# Design review: a minibinder against a spider UVR domain-containing protein

The target is a UVR domain-containing protein from Araneoidea, and the sequence shown may be a single domain of it.

Target sequence: MFVSLKENMDVTPLKTQRKSLRTSITLSAKVIEEELMKEVPHVDELSILKRQISDKFSRLEKCQRGISNIILKEETDELAYEEDFMKAEIYRDRFSELCAKKKDYL

The site spans two helices and their connecting loop. Target Leu72, Tyr81, Phe85 and Met86 offer nonpolar surface among charged residues, including Glu61, Arg65, Glu89, Arg92 and Asp93. The starting design, an 84-residue minibinder, meets it mainly through its second and third helices.

Starting sequence: SALGRLSPEEFARMMRQSYAFRYLLSLRERGGEGLTRARAARLRNAFAKRAREMAERSGNPENEEVARELLAEFERKLRELLAR

The two are predicted to dock like this:
């Protein structure tokens, strides 16, 4: 029997999804960074990798919004809000830096 | 762009893109659903920490003043929501 995810506020499936997306983004970022260090980077491969990592980040942002809503409704520990938001900002900064590095290949 | 040197305009724009600020705007659209004084304090502290860290990293001392102004705005908006 289903209940509204928002009303039940079970964050565990969202945190599991977030962890998977963060891991996948981290791996994709490493592949892109390694390719950019080559003498002759494969431009077509970089274009595909950029599209893929952008899609993953979009899905991560949606997932983070869901987690943030639950944490603010259910969480009583002031440090948990701070820690969660700061960790999420790290991933956004990382993605932004990666996009700045790739600008010349578009 | 990088988090290095930021003008006051760039700093303010990035602070308004922070997760805490975007969440505050979402709460306002929903009429403050579920917001308590404790939850508001947590959200305010998350924004304040992000603002402080970015002002320190930005290389532009004017950004400390912008951060104080944005935090005052953030706090005012939270108080308005709690008054409902």
């Amino acid at each position: 029997m289903f209940v509204s995810l928002k009303e039940n506020m079970d964050v565990t499936p969202l945190k599991t999804q977030r962890k998977s997306l963060r891991t996948s983004i981290t791996l994709s970022a490493k592949v892109i960074e390694e390719e950019l260090m080559k003498e002759v980077p494969h431009v077509d491969e970089l274009s595909i990798l950029k599209r893929q990592i952008s899609d993953k980040f979009s899905r991560l942002e949606k997932c983070q919004r869901g987690i943030s809503n639950i944490i603010l409704k259910e969480e009583t520990d002031e440090l948990a809000y701070e820690e969660d938001f700061m960790k999420a900002e790290i991933y956004r900064d990382r993605f932004s830096e990666l996009c700045a590095k790739k600008k010349d290949y578009l | 762009s990088a988090l290095g040197r930021l003008s006051p305009e760039e700093f303010a724009r990035m602070m308004r893109q922070s997760y805490a600020f975007r969440y505050l705007l979402s709460l306002r659209e929903r009429g403050g659903e579920g917001l308590t004084r404790a939850r508001a304090a947590r959200l305010r502290n998350a924004f304040a920490k992000r603002a402080r860290e970015m002002a320190e990293r930005s290389g532009n001392p004017e950004n400390e003043e912008v951060a104080r102004e944005l935090l005052a705005e953030f706090e005012r908006k939270l108080r308005e929501l709690l008054a409902r």

All structures and binding outcomes here are computational predictions, with no measurements behind them. Each round modifies the current lead, meaning the best design so far.

## Round 1: R22Q and R50K

With R22Q and R50K, predicted affinity falls. In the starting design, binder Arg22 forms a salt bridge with target Glu61, and binder Arg50 with target Glu89 and Asp93. The variant cannot be placed reliably on the target, and the effects of its two edits cannot be separated. The starting design remains the current lead.

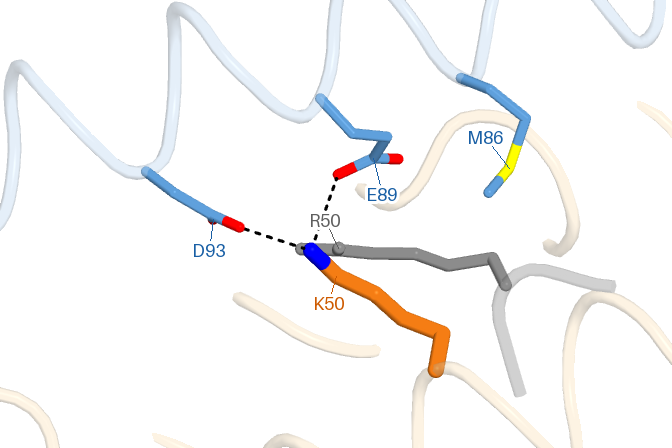
R50K beside target Met86, Glu89 and Asp93, with the old side chain gray, the new one orange and target residues blue. These views use one predicted model apiece and draw its polar contacts as dashes; the text goes by what most predictions agree on, which may be fewer bonds.

## Round 2: Y19K and R42L

Combining Y19K and R42L is predicted to destabilize the complex greatly. Binder Tyr19 originally rests against target Phe85, Ala88 and their neighbours, while binder Arg42 hydrogen-bonds to the backbone of target Thr76. Lysine lacks the ring and leucine the donor groups, so either could be costly, but no dependable pose emerges to check this.

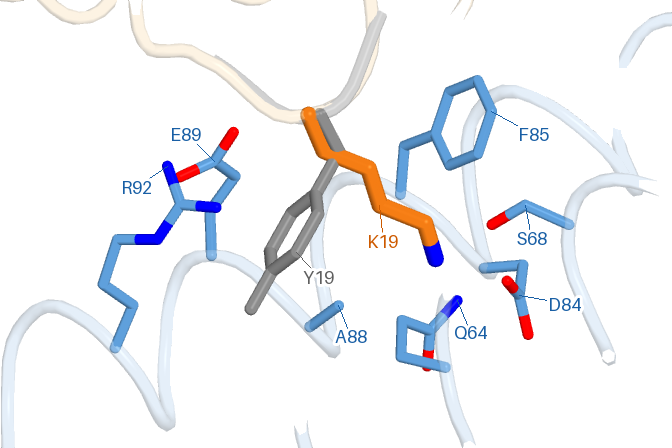
Y19K laid onto the earlier pose, near target Gln64, Phe85, Ala88 and Glu89.

## Round 3: R39Q and R50K

With R39Q and R50K, both in helix 3, predicted affinity rises sharply. Binder Gln39 keeps the backbone hydrogen bond to target Leu72 but releases Lys73. Binder Lys50 keeps the salt bridge to target Asp93 but only packs against Glu89.

Elsewhere, binder Tyr19 trades its hydrogen bond with target Glu61 for bonds to Ser68 and the Gln64 backbone, and the backbone of binder Ala20 bonds to target Glu89. This reseating of helix 2 may explain the gain, though this round alone credits neither edit. Both are carried forward.

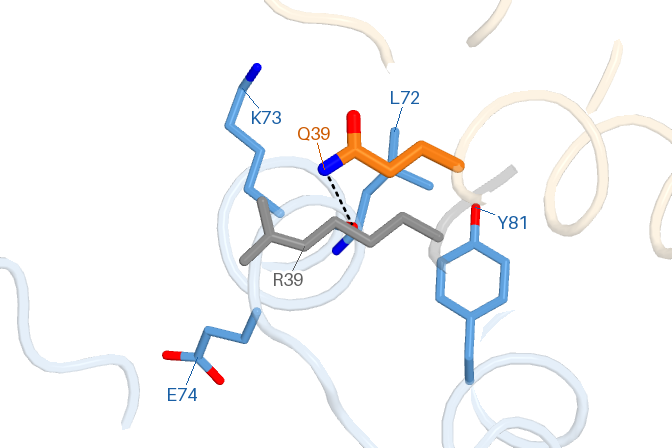
R39Q beside target Leu72, Lys73, Glu74 and Tyr81.

## Round 4: M14R

M14R is expected to give a much weaker binder. Neither side chain at this helix 1 position touches the target consistently, although binder Ala20 loses its packing against target Phe85. The contacts offer no direct explanation, and methionine stays.

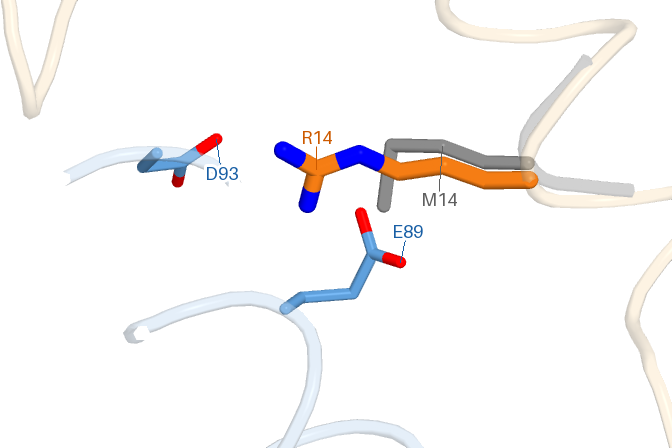
M14R near target Glu89 and Asp93, with the old binder laid onto the new pose.

## Round 5: A38R

After A38R, predicted affinity increases. Neither residue at this helix 3 position makes a lasting target contact, so the benefit may be indirect. Binder Arg22 and Ser26 gain packing against target Glu61 and Arg65 respectively, while binder Arg30 loses a hydrogen bond to target Asn69. The edit joins the current lead.

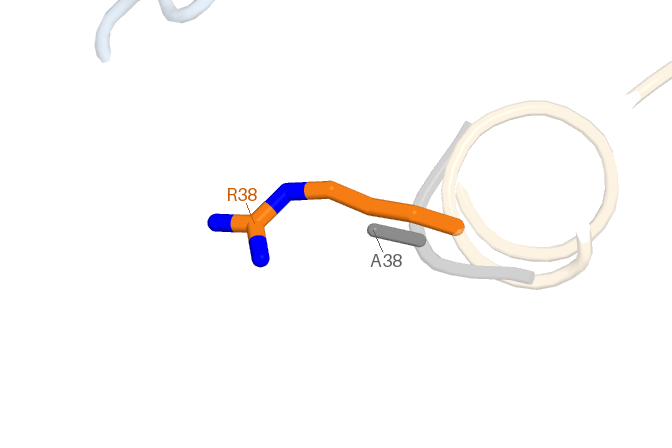
A38R, with no target residue close enough to be drawn.

## Round 6: R22Q

When R22Q is made alone, predicted affinity falls steeply. Binder Arg22, in helix 2, pairs with target Glu61 and packs against both it and Arg92, whereas glutamine only grazes Arg92. The salt bridge and packing appear to outweigh any repulsion between the two arginines.

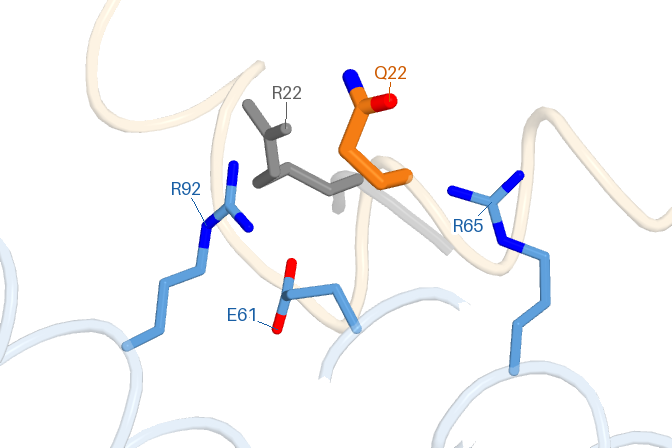
R22Q among target Glu61, Arg65 and Arg92.

## Round 7: Y19H

Y19H, in helix 2, is predicted to destabilize the complex. Histidine preserves the hydrogen bond to target Ser68 and most of the ring packing, but loses the bond to the Gln64 backbone and contact with Arg92. The smaller ring probably cannot span the site as tyrosine does.

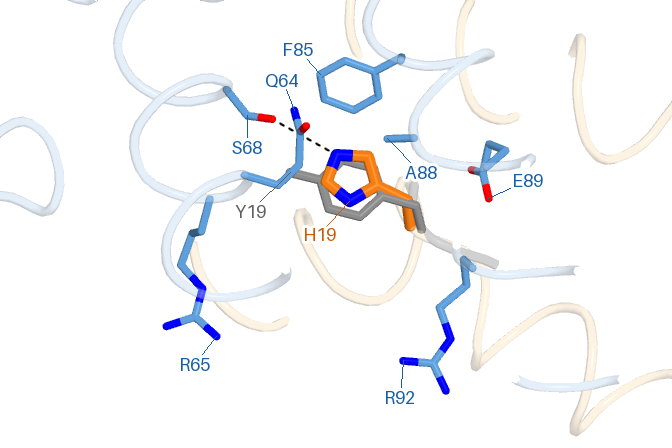
Y19H with target Gln64, Ser68, Phe85, Glu89 and Arg92.

## Round 8: S26W

With S26W in helix 2, predicted affinity decreases markedly. Tryptophan retains serine's contact with target Arg65 and adds Asn69. However, binder Arg22 stops packing against target Glu61, and binder Arg42 loses its bond to the target Thr76 backbone. The added bulk may unsettle more useful interactions.

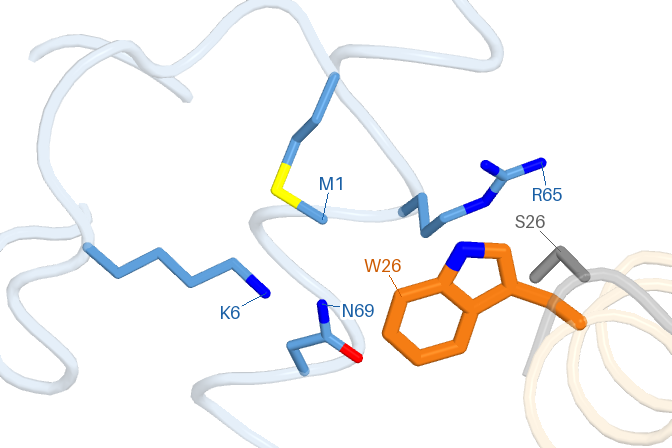
S26W near target Met1, Lys6, Arg65 and Asn69.

## Round 9: L35R

The L35R variant is expected to be a far weaker binder. Binder Leu35 sits in a loop and only brushes target Leu72, and the variant has no well-defined placement. Leucine might support the binder's own fold, but the interface contacts leave the cause open.

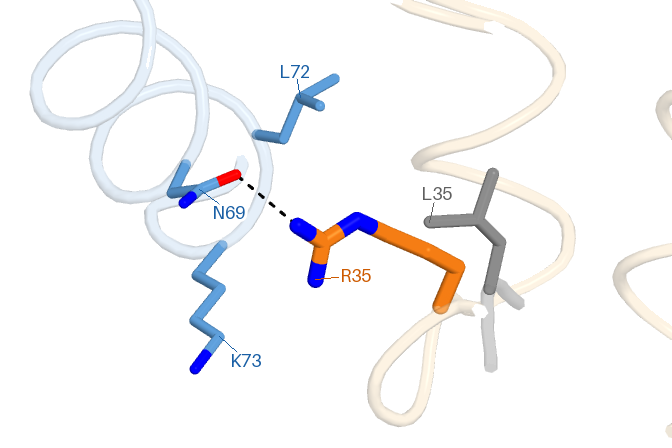
L35R beside target Asn69, Leu72 and Lys73.

## Round 10: Y19W

Y19W is predicted to destabilize the complex severely. Tryptophan still lies against target Gln64, Phe85, Ala88 and Glu89, and also reaches Glu61 and Arg65, but the hydrogen bonds to Ser68 and the Gln64 backbone disappear. Histidine keeps the Ser68 bond and costs less, suggesting that polar fit matters more here than ring area.

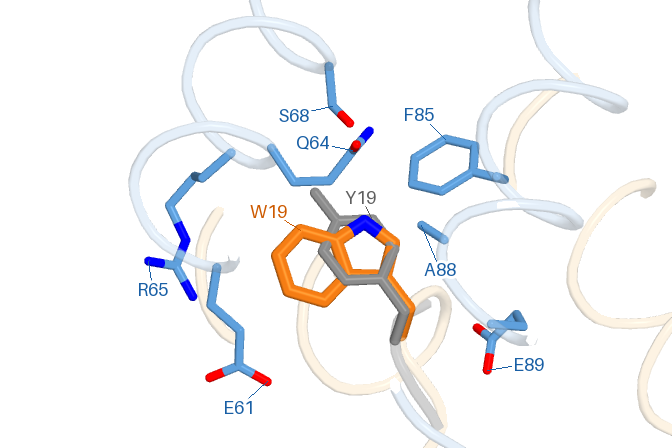
Y19W among target Glu61, Gln64, Arg65, Ser68 and Phe85.

## Round 11: S18W and K49W

With S18W and K49W together, predicted affinity falls a long way. In the current lead, binder loop residue Ser18 skims target Glu89 and Arg92, and binder Lys49 leans on target Met86 from helix 3. Two large rings may crowd the interface, but the variant's pose is too uncertain to blame either.

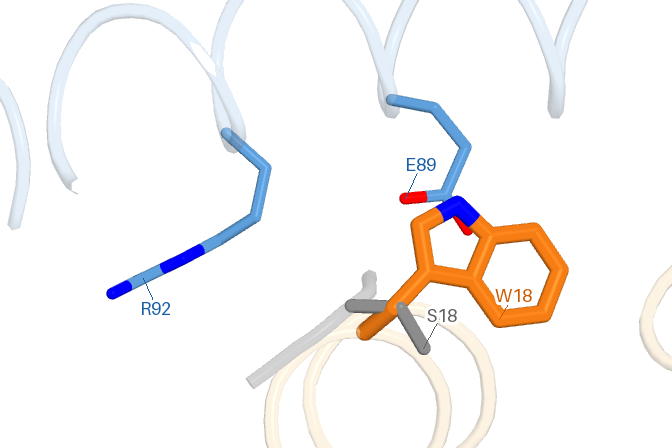
S18W laid onto the earlier pose, beside target Glu89 and Arg92.

## Round 12: R30Y

R30Y yields what is expected to be a much weaker binder. This helix 2 position merely swaps a glancing contact with target Asn69 for one with Arg65. The cost may lie further along the helix, where binder Ala20, Arg22 and Ser26 lose packing against target Phe85, Glu61 and Arg65 respectively.

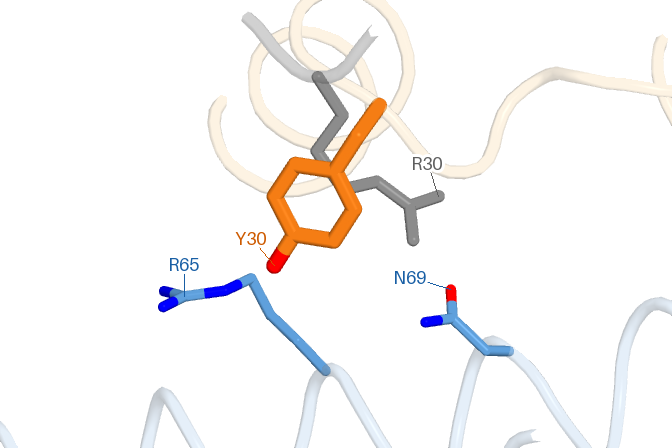
R30Y near target Arg65 and Asn69.

## Round 13: R13E and Q17D

R13E and Q17D, both in helix 1, are together predicted to stabilize the complex. Binder position 13 has no persistent target contact before or after. Binder Asp17 keeps a backbone hydrogen bond with target Arg92 but loses glutamine's additional bond to it. A more negative helix may suit that arginine, though neither edit is isolated and no new salt bridge appears. Both enter the current lead.

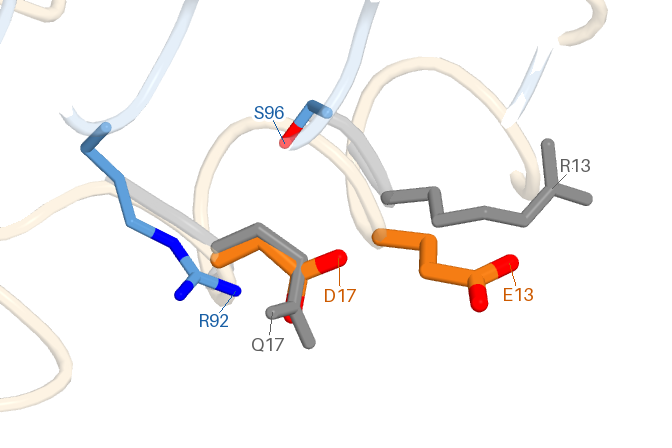
Q17D and R13E, with target Arg92 and Ser96.

## Round 14: L43E

Following L43E, predicted affinity decreases greatly. Binder Leu43, in helix 3, rests on target Phe85, while the glutamate variant finds no convincing pose. Burying a carboxylate against a nonpolar ring probably strips away its water without offering a partner in return.

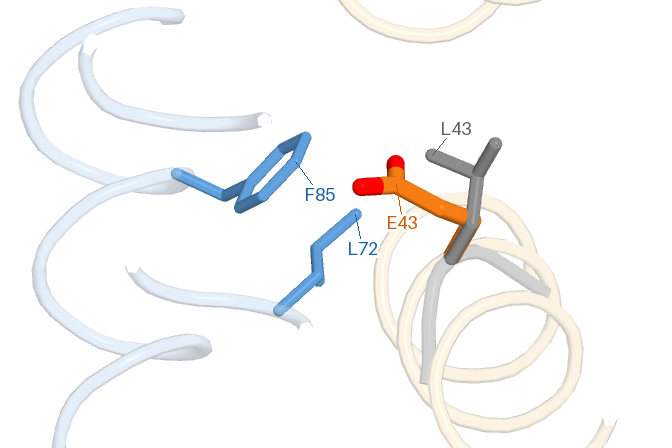
L43E laid onto the earlier pose, beside target Leu72 and Phe85.

## Round 15: R42F

R42F is predicted to destabilize the complex strongly. In the current lead, binder Arg42 reaches from helix 3 to hydrogen-bond with the backbones of target Leu72 and Glu74. Phenylalanine cannot donate those bonds and instead meets target Glu82 and Phe85. The binder shifts, and its Tyr19 loses hydrogen bonds to target Gln64, Ser68 and Glu89, suggesting that arginine helps align the whole interface.

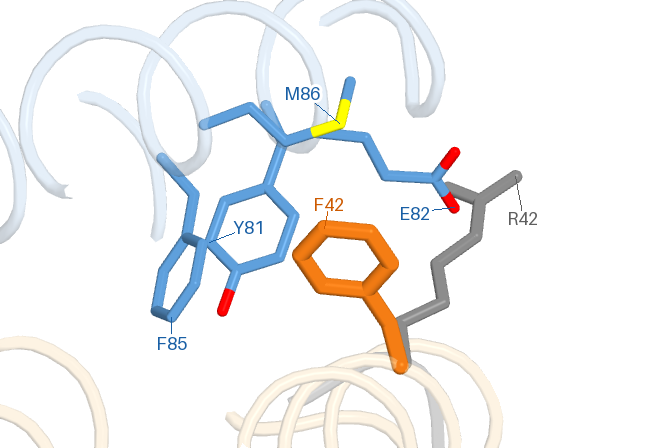
R42F with target Tyr81, Glu82, Phe85 and Met86, the old binder laid onto the new pose.

## Round 16: A20I and R30L

With A20I and R30L in helix 2, predicted affinity decreases. Binder Ile20 retains alanine's packing against target Phe85 and its backbone bond to Glu89, while binder Leu30 gives up a faint contact with target Asn69. Contacts elsewhere are both gained and lost, leaving no clear cause. Neither edit is kept.

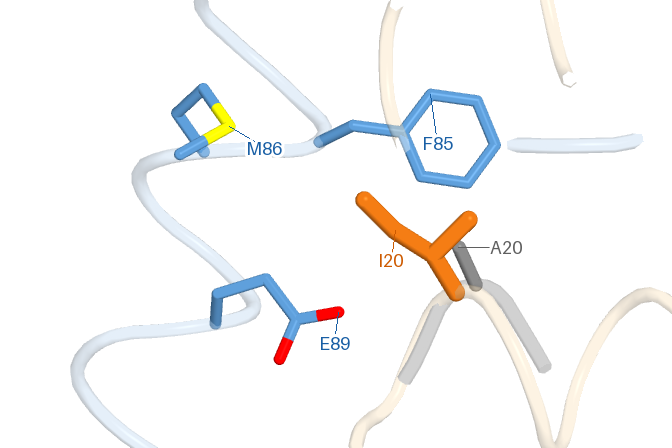
A20I beside target Phe85, Met86 and Glu89.

## Round 17: K50R

K50R restores the starting residue, and predicted affinity falls sharply. Arginine keeps the salt bridge to target Asp93 and adds one to Glu89. Yet binder Ala20 loses its backbone bond to that glutamate, and binder Tyr19 returns from target Gln64 and Ser68 to Glu61. This reverses the rearrangement of round 3 and isolates a benefit of lysine, which may leave target Glu89 free to engage the binder's helix 2.

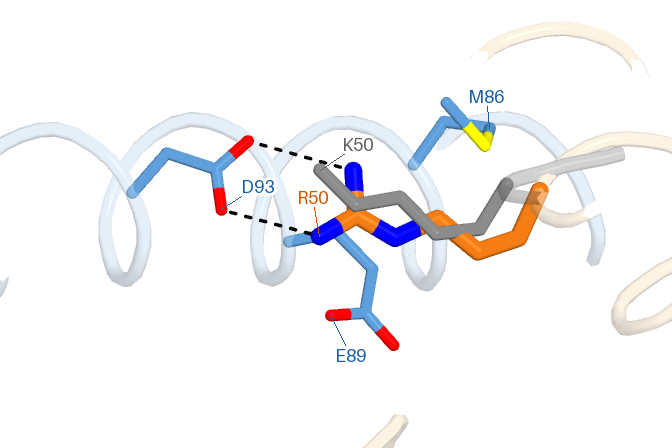
K50R near target Met86, Glu89 and Asp93.

## Round 18: R22I and R42K

The variant with R22I and R42K is expected to be a far weaker binder. Binder Ile22 forfeits the salt bridge to target Glu61. Binder Lys42 still bonds to the target Glu74 backbone, but loses the Leu72 backbone bond and Tyr81 packing. Binder Tyr19 and Ala20 also lose hydrogen bonds. Given round 6, losing Arg22 could suffice, so lysine's share is unknown.

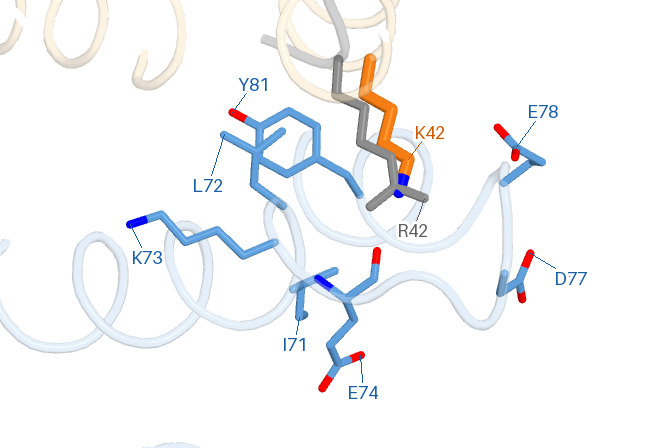
R42K among target Ile71, Leu72, Glu74, Glu78 and Tyr81.

## Round 19: A46L

With A46L in helix 3, predicted affinity falls. Alanine touches target Phe85, and leucine extends to Tyr81 and Glu82 as well. Meanwhile, binder Ala20 leaves target Phe85, and binder Arg42 loses its bond to the target Leu72 backbone. The larger side chain may gain its contacts by displacing others, and alanine stays.

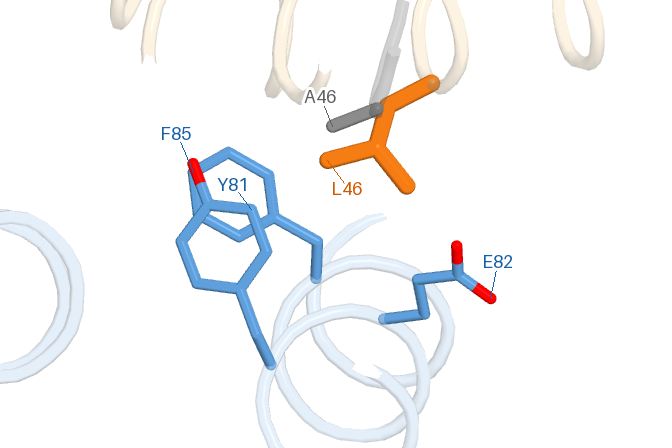
A46L beside target Tyr81, Glu82 and Phe85.

## The best design

The best design comes from round 13 and carries R13E, Q17D, A38R, R39Q and R50K. Its predicted affinity is far above that of the starting design. Its interface is modelled with confidence and includes a salt bridge from binder Arg38 to target Glu75 that is not evident when that edit first enters.

Final sequence: SALGRLSPEEFAEMMRDSYAFRYLLSLRERGGEGLTRRQAARLRNAFAKKAREMAERSGNPENEEVARELLAEFERKLRELLAR

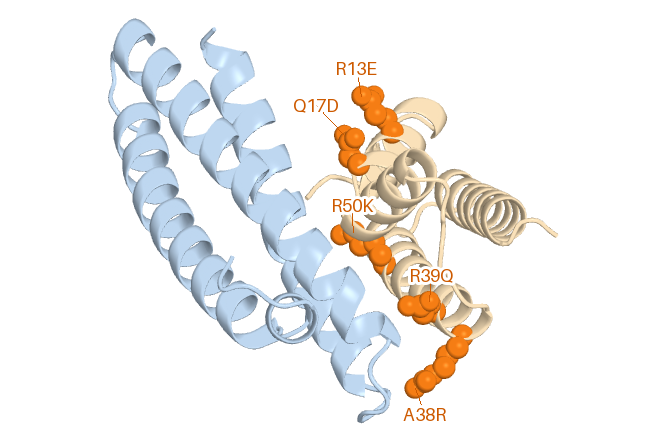
The final complex, with the target pale blue, the binder pale orange and side chains that differ from the start as orange spheres.

## What this target wants from a binder

On binder helix 2, the predictions favor tyrosine at position 19, combining packing against target Phe85 and Ala88 with hydrogen bonds to Ser68 and the nearby backbone. They also favor arginine at 22 to pair with target Glu61, and access to target Glu89 for the backbone of binder residues 19 and 20.

On binder helix 3, they favor arginine at 42 to hold the target backbone around its loop, with nonpolar leucine at 43 and small alanine at 46 against target Phe85. At binder position 50, lysine is preferred to arginine as the partner for target Asp93. Binder Arg38 helps too, whereas Gln39, Glu13 and Asp17 are supported only as parts of paired edits.

The predictions argue against removing the charge at binder position 22, adding one at 43, or adding bulk at 19, 26 or 46. Binder Met14, Arg30 and Leu35 also call for caution, despite having little or no target contact. An extra local contact seldom appears worth disturbing the hydrogen bonds and packing that position the two helices.